# Nanobody variants against an NYN domain-containing protein

The target, an NYN domain-containing protein: MAEKRTRLRRDKGVVRSRRRGMRRRAAIFVDGTNLYFIQKNFLNAKIDIVKFVNYFKQFYDIYNTFFYLAYKEEDEKQERFFKLLAFSGITVVKKPVKQLKDGSLKGDVDVDIAIDMLLTKDNYDTAILCSGDSDFERLVYVLRNFGKEVICVSTKESSSIELVNACDRYIDLKEILPFIKLE

The starting nanobody, numbered sequentially along its chain: QLQLVESGGGLVQAGGSLRLSCTASGWGPIMGWFRQGPGKEREFVASIRAIDGSTYYADSVKGRFTISRDNAKNTLYLQMNSLKSEDTAVYYCATDPNLESSIREAVEYFYWGKGTRVTVSS

Here is the predicted structure of the unmutated complex.
Amino acid sequence: MAEKRTRLRRDKGVVRSRRRGMRRRAAIFVDGTNLYFIQKNFLNAKIDIVKFVNYFKQFYDIYNTFFYLAYKEEDEKQERFFKLLAFSGITVVKKPVKQLKDGSLKGDVDVDIAIDMLLTKDNYDTAILCSGDSDFERLVYVLRNFGKEVICVSTKESSSIELVNACDRYIDLKEILPFIKLE
Amino acid sequence: QLQLVESGGGLVQAGGSLRLSCTASGWGPIMGWFRQGPGKEREFVASIRAIDGSTYYADSVKGRFTISRDNAKNTLYLQMNSLKSEDTAVYYCATDPNLESSIREAVEYFYWGKGTRVTVSS
């Protein structure tokens, strides 16, 4: 029997039996580029990032929220958005998209997310990862080995089975949309 | 910290009606009612889904109980009609930050109220 399969089933059951009454510390990590894709392709709605954070504040003591975006061009509207997030206590990590010699574009925040999740692990018990990318599977196992709970927040269409099975819990954006939708 | 508070329990004659309320400081995508009779395990009664208002009922209460909510008041309701002695129990409201594969299992809900007692006399 594959260790991965057995571990995922037992770990999910154990997570649900956690102690009650004590609010746990959590950190939120949002792949903004991935979230934009989800909004357009699977939600047909925009997510208010402040409402998204406030949704989790109902359940967790949020240490910090990191919002990552790779962008092609800076403009005044985007800068006002970043300032709004920062004023709301959200750590904005922006990265310009780079044009490579062959004309293709590069703008991937996965390494930045992974680094921050590891470097800040001592400040949280629970990592809330808003991404469905299978590239995070190994990172999730490392964090869980350090005793951290990892929650995947995505849609079924945009999340890999590998990442979902590695995480302790999965939250579908479609199900919480009424609480986090931008008006 | 999330708080759920049930109210509206009491003594009622068989065939009667009672409406339970649950006020919460916050809700997840699934909101439910469970009950526990003396010496029994906590059992599913009803749940409602936030995204579309879909409702789910235990077979033993279908047609007699109605779950509903008032988003403006952050309140979940359970209207109980045609009450029977076997409905005697402590009733609990519950929610969770996510929706897993089953809405009928108590282990799927992390946050619970303290309960309100319903006694149905003959």

All structures and binding outcomes here are computed by a model, and none is measured in the laboratory.

## Leu99 to Pro and Glu108 to Gly

The binder's Leu99 rests against target Glu175, and its Glu108 forms a salt bridge with target Arg16. What happens when they become proline and glycine?

Prediction: The pair is predicted to diminish binding, so the starting design stays. The candidate cannot be placed reliably on the target. Proline restricts a backbone and glycine loosens it, so either could disturb the loop.

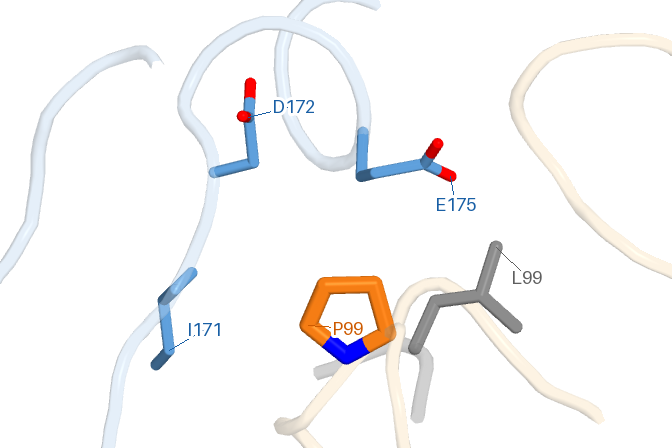
Leu99 to Pro, with the old side chain gray, the new one orange, and target Ile171, Asp172 and Glu175 blue. These views use one predicted model apiece and draw its polar contacts as dashes; the discussion ignores those that don't recur across predictions.

## Glu100 to Asp and Val107 to Glu

Binder Glu100 only grazes target Arg169, as binder Val107 does target Arg16. Does it matter if the first shortens to aspartate and the second becomes glutamate?

Prediction: Binding is predicted to stay about the same, and neither replacement is kept. Asp100 makes no lasting contact, while Glu107 just brushes target Arg9 and Arg16. Opposite charges probably add little when they meet so loosely.

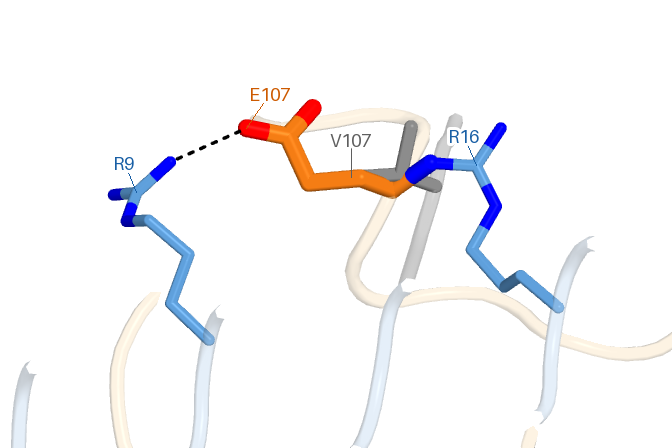
Val107 to Glu, with target Arg9 and Arg16.

## Pro29 to Leu

The ring of binder Pro29 lies against target Glu175 and Ile176, both in a helix. How does leucine fare there?

Prediction: Leucine is predicted to diminish binding and is dropped. No dependable binding position emerges. Although leucine is also nonpolar, this spot may need proline's compact shape or rigid backbone.

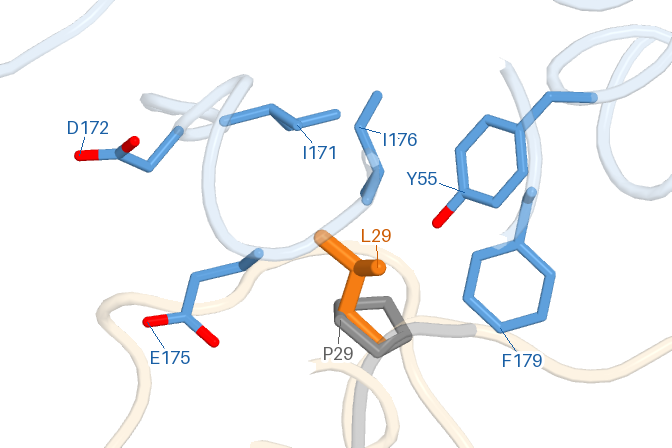
Pro29 to Leu, overlaid on the earlier pose near target Glu175 and Ile176.

## Arg49 to Tyr

Binder Arg49 makes a salt bridge with target Glu175. What follows if tyrosine takes its place?

Prediction: This replacement is predicted to diminish binding, so arginine remains. The new contacts are uncertain, but a neutral ring cannot balance the glutamate's charge, which may explain the loss.

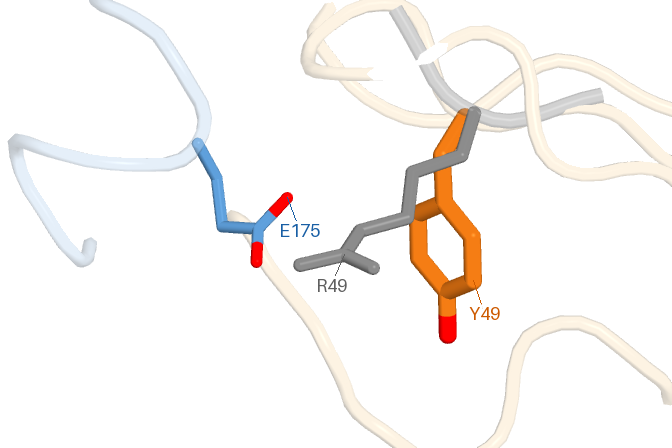
Arg49 to Tyr, overlaid on the earlier pose beside target Glu175.

## Tyr111 to Trp

Binder Tyr111 leans on target Phe59 and hydrogen-bonds to its backbone. What does the larger ring system of tryptophan do?

Prediction: Tryptophan is predicted to diminish binding and is set aside. The model finds no convincing arrangement for the complex. Perhaps the wider ring cannot reproduce tyrosine's fit against Phe59.

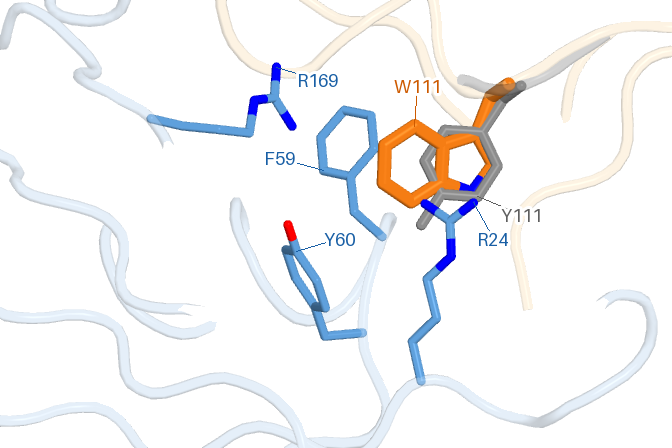
Tyr111 to Trp, with target Arg24, Phe59, Tyr60 and Arg169.

## Gly26 to Arg and Asn98 to Glu

Binder Gly26 skims target Gln58. Binder Asn98 meets a target strand, hydrogen-bonding to Arg169 and the backbone of Tyr170 while touching Ile171. What comes of arginine at 26 and glutamate at 98?

Prediction: Together they are predicted to diminish binding, and both are discarded. The binder's placement is unresolved. A charge beside nonpolar Ile171 could be costly, as could losing glycine's flexibility, and the two effects cannot be separated.

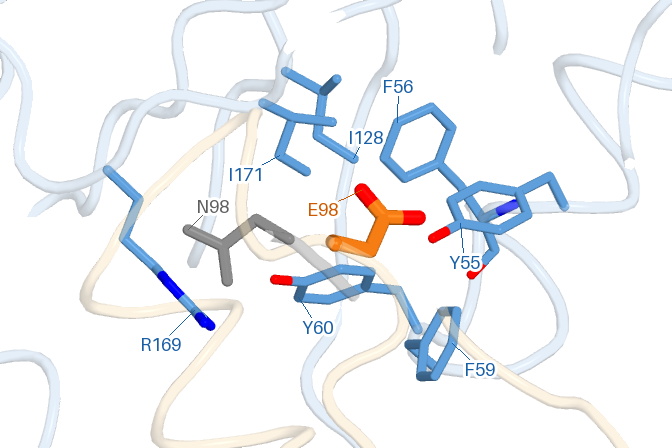
Asn98 to Glu, overlaid on the earlier pose near target Tyr60, Arg169 and Ile171.

## Trp27 to Phe

Binder Trp27 is linked to target Gln58 by a backbone hydrogen bond. How does the smaller aromatic phenylalanine compare?

Prediction: The smaller ring is predicted to diminish binding, so tryptophan stays. The candidate has no trustworthy pose, and the backbone bond alone does not explain why the side chain matters.

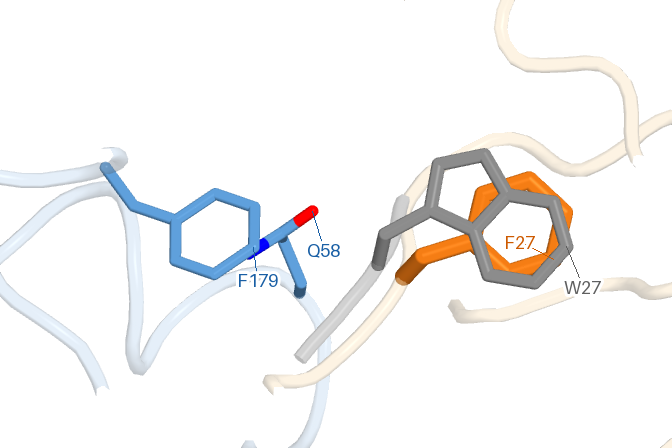
Trp27 to Phe, with target Gln58 and Phe179.

## Ile51 to Pro and Glu100 to Arg

Binder Ile51 sits on target Pro178, and binder Glu100 lightly touches target Arg169. What if they become proline and arginine?

Prediction: This candidate is predicted to diminish binding, leaving the start as the best design so far. Where it would sit is unclear. Proline might distort its loop, or Arg100 might repel target Arg169.

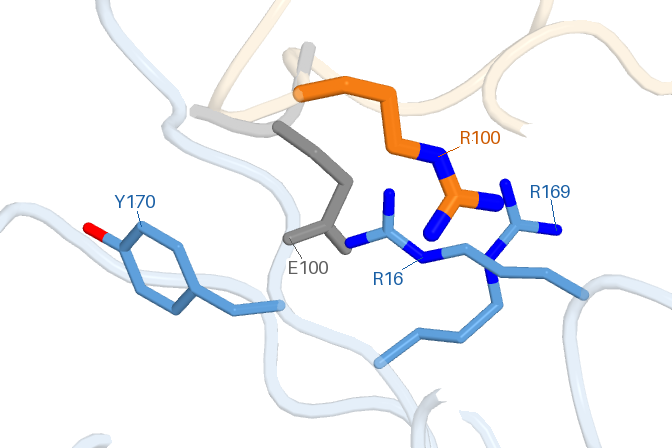
Glu100 to Arg, overlaid on the earlier pose near target Arg16, Arg169 and Tyr170.

## Asn98 to Phe

Binder Asn98 hydrogen-bonds to target Arg169 and Tyr170 and contacts Ile171. What is the effect of phenylalanine, whose side chain has no polar group?

Prediction: Phenylalanine is predicted to boost binding, and this becomes the best design so far. Its ring nestles against target Ile151, Arg169 and Ile171. Covering this largely nonpolar patch seems to outweigh losing asparagine's hydrogen bonds, along with binder Asp96's salt bridge to target Arg169 and binder Tyr111's hydrogen bond to target Phe59.

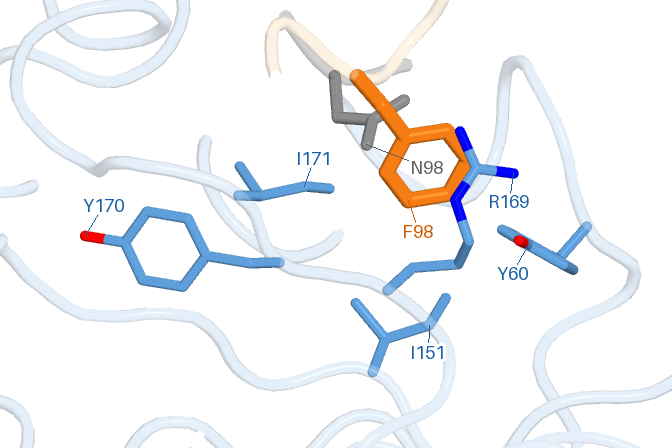
Asn98 to Phe, with target Ile151, Arg169, Tyr170 and Ile171.

## Glu100 to Leu and Tyr111 to Leu

With Phe98 in place, binder Glu100 hydrogen-bonds to the backbone of target Tyr170, and binder Tyr111 still rests on target Phe59. How does leucine serve at both positions?

Prediction: The two leucines are predicted to diminish binding sharply and are not kept. No reliable complex forms in the model. One replacement removes a polar contact and the other an aromatic pairing, so either could be responsible.

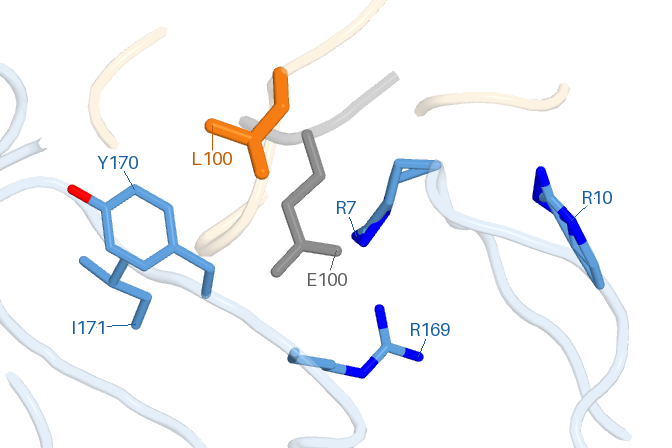
Glu100 to Leu, with target Arg169, Tyr170 and Ile171.

## Pro29 to Trp

Binder Pro29 still lies against target Glu175 and Ile176. What happens with the much broader tryptophan?

Prediction: Tryptophan is predicted to diminish binding greatly, and proline stays. As with leucine, the pose is uncertain. Both results suggest that this helix surface suits a small, rigid residue.

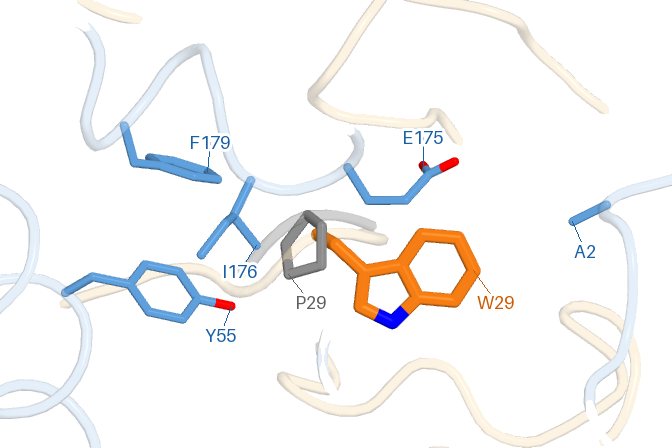
Pro29 to Trp, with target Tyr55, Glu175, Ile176 and Phe179.

## Glu108 to Ala

Binder Glu108 holds target Arg16 through a salt bridge and a backbone hydrogen bond. What does trimming it to alanine do?

Prediction: Trimming is predicted to boost binding, so Ala108 joins Phe98 in the best design so far. Alanine has no stable partner on the target, and binder Ile51 loses touch with target Pro178. These contacts do not explain the gain, though the salt bridge appears dispensable.

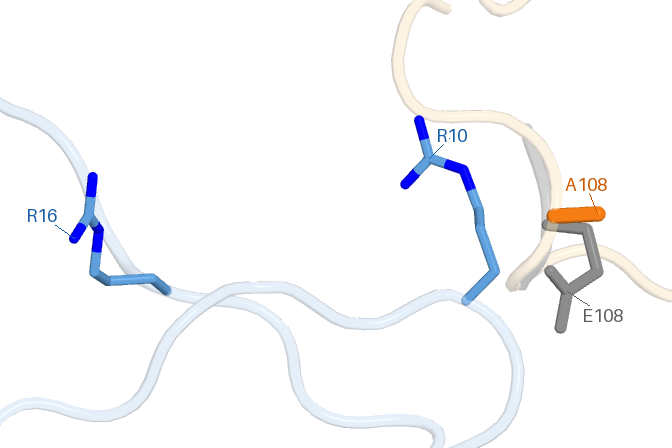
Glu108 to Ala, with target Arg10 and Arg16.

## Ala50 to Gly

The methyl group of binder Ala50 presses on target Phe179. What changes when glycine removes it?

Prediction: This small deletion is predicted to diminish binding severely, so alanine is retained. The binder no longer has a well-defined position. Glycine probably gives up a snug nonpolar contact and may also loosen the loop.

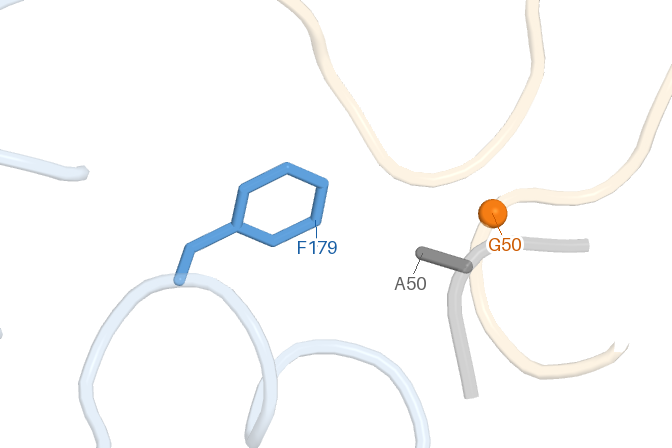
Ala50 to Gly, with target Phe179.

## Phe110 to Trp

Binder Phe110 lies along target Arg18. How does tryptophan behave in its place?

Prediction: The replacement is predicted to diminish binding and is left behind. The binder shifts, and Trp110 lies against target Arg169 instead. The extra bulk may steer it into a less favorable position.

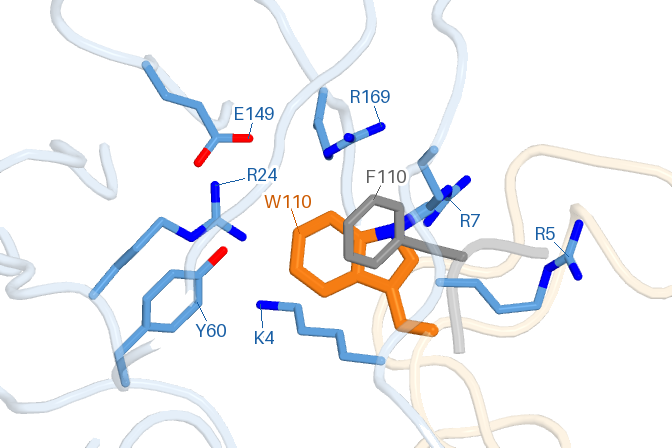
Phe110 to Trp, with target Arg24, Tyr60, Glu149 and Arg169.

## Ile51 to Leu and Phe110 to Glu

Binder Ile51 now contacts target Lys174 and Glu175, while binder Phe110 lies along target Arg18. What results from leucine at 51 and glutamate at 110?

Prediction: The combination is predicted to boost binding, and both replacements enter the best design so far. The binder repositions, with Leu51 against target Pro178 and Glu110 lacking any persistent contact. Leucine may fit the helix better, or glutamate may suit the arginine-rich surroundings, but neither is tested alone.

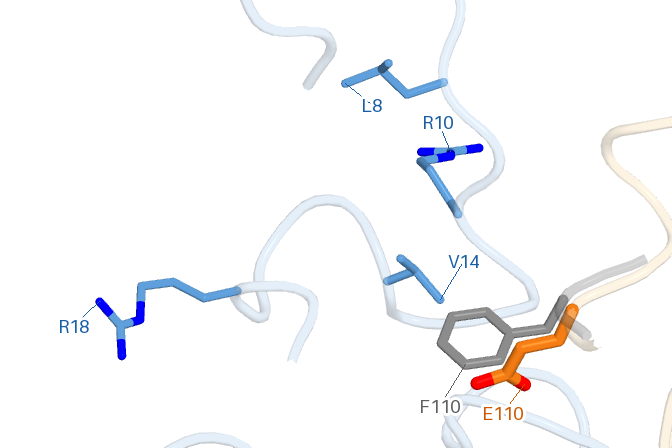
Phe110 to Glu, with target Leu8, Arg10, Val14 and Arg18.

## Gly28 to Pro and Val107 to Arg

Binder Gly28 makes glancing contact with target Tyr55, Phe59 and Phe179, and binder Val107 has a backbone hydrogen bond with target Arg9. What do proline at 28 and arginine at 107 bring?

Prediction: They are predicted to diminish binding steeply, and neither is adopted. The model cannot settle on a placement. Proline could force an unsuitable backbone shape, or Arg107 could repel target Arg9.

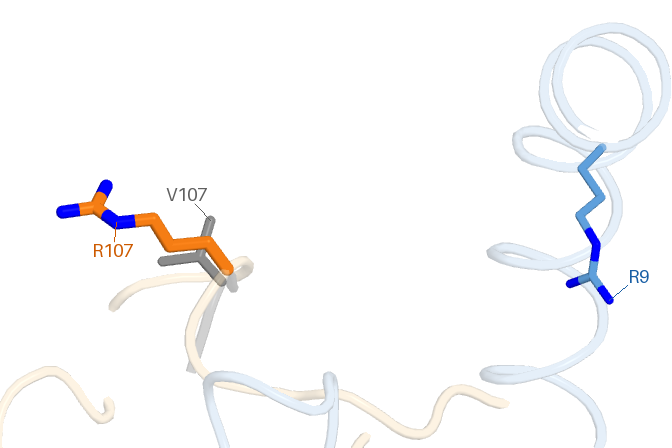
Val107 to Arg, with target Arg9.

## Asn98 to Phe, Glu108 to Ala, Ile51 to Leu and Phe110 to Glu together

The best design overall carries these four replacements. Together they are predicted to boost binding greatly over the start, and the interface is modelled with confidence.

Its sequence: QLQLVESGGGLVQAGGSLRLSCTASGWGPIMGWFRQGPGKEREFVASIRALDGSTYYADSVKGRFTISRDNAKNTLYLQMNSLKSEDTAVYYCATDPFLESSIREAVAYEYWGKGTRVTVSS

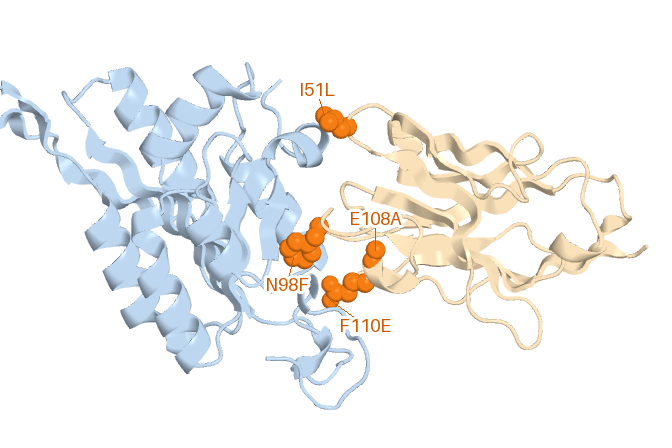
The whole final complex, with the target pale blue, the binder pale orange and the side chains that differ from the start as orange spheres.

## What this target wants from a binder

The predictions favor closely fitted nonpolar contacts. An aromatic ring at binder position 98 covers the target's strand residues Ile151, Arg169 and Ile171. Along the target helix from Glu175 to Phe179, the favored binder has a compact Pro29, a small Ala50, a large aromatic Trp27, and leucines at 51 and 99. Binder Leu2, Pro97 and Tyr111 gather around target Phe59, and backbone hydrogen bonds tie binder Trp27, Pro97 and Val107 to target Gln58, Tyr55 and Arg9, respectively.

The favored design also pairs charges, binder Arg49 with target Glu175 and binder Glu100 with target Arg169, while binder positions 108 and 110 need no steady contact.

On the binder, the predictions argue against enlarging Pro29, shrinking Ala50 or Trp27, exchanging Arg49 for tyrosine, or putting tryptophan at 110 or 111. New loop prolines and added arginines also look unfavorable, though they appear only in paired replacements.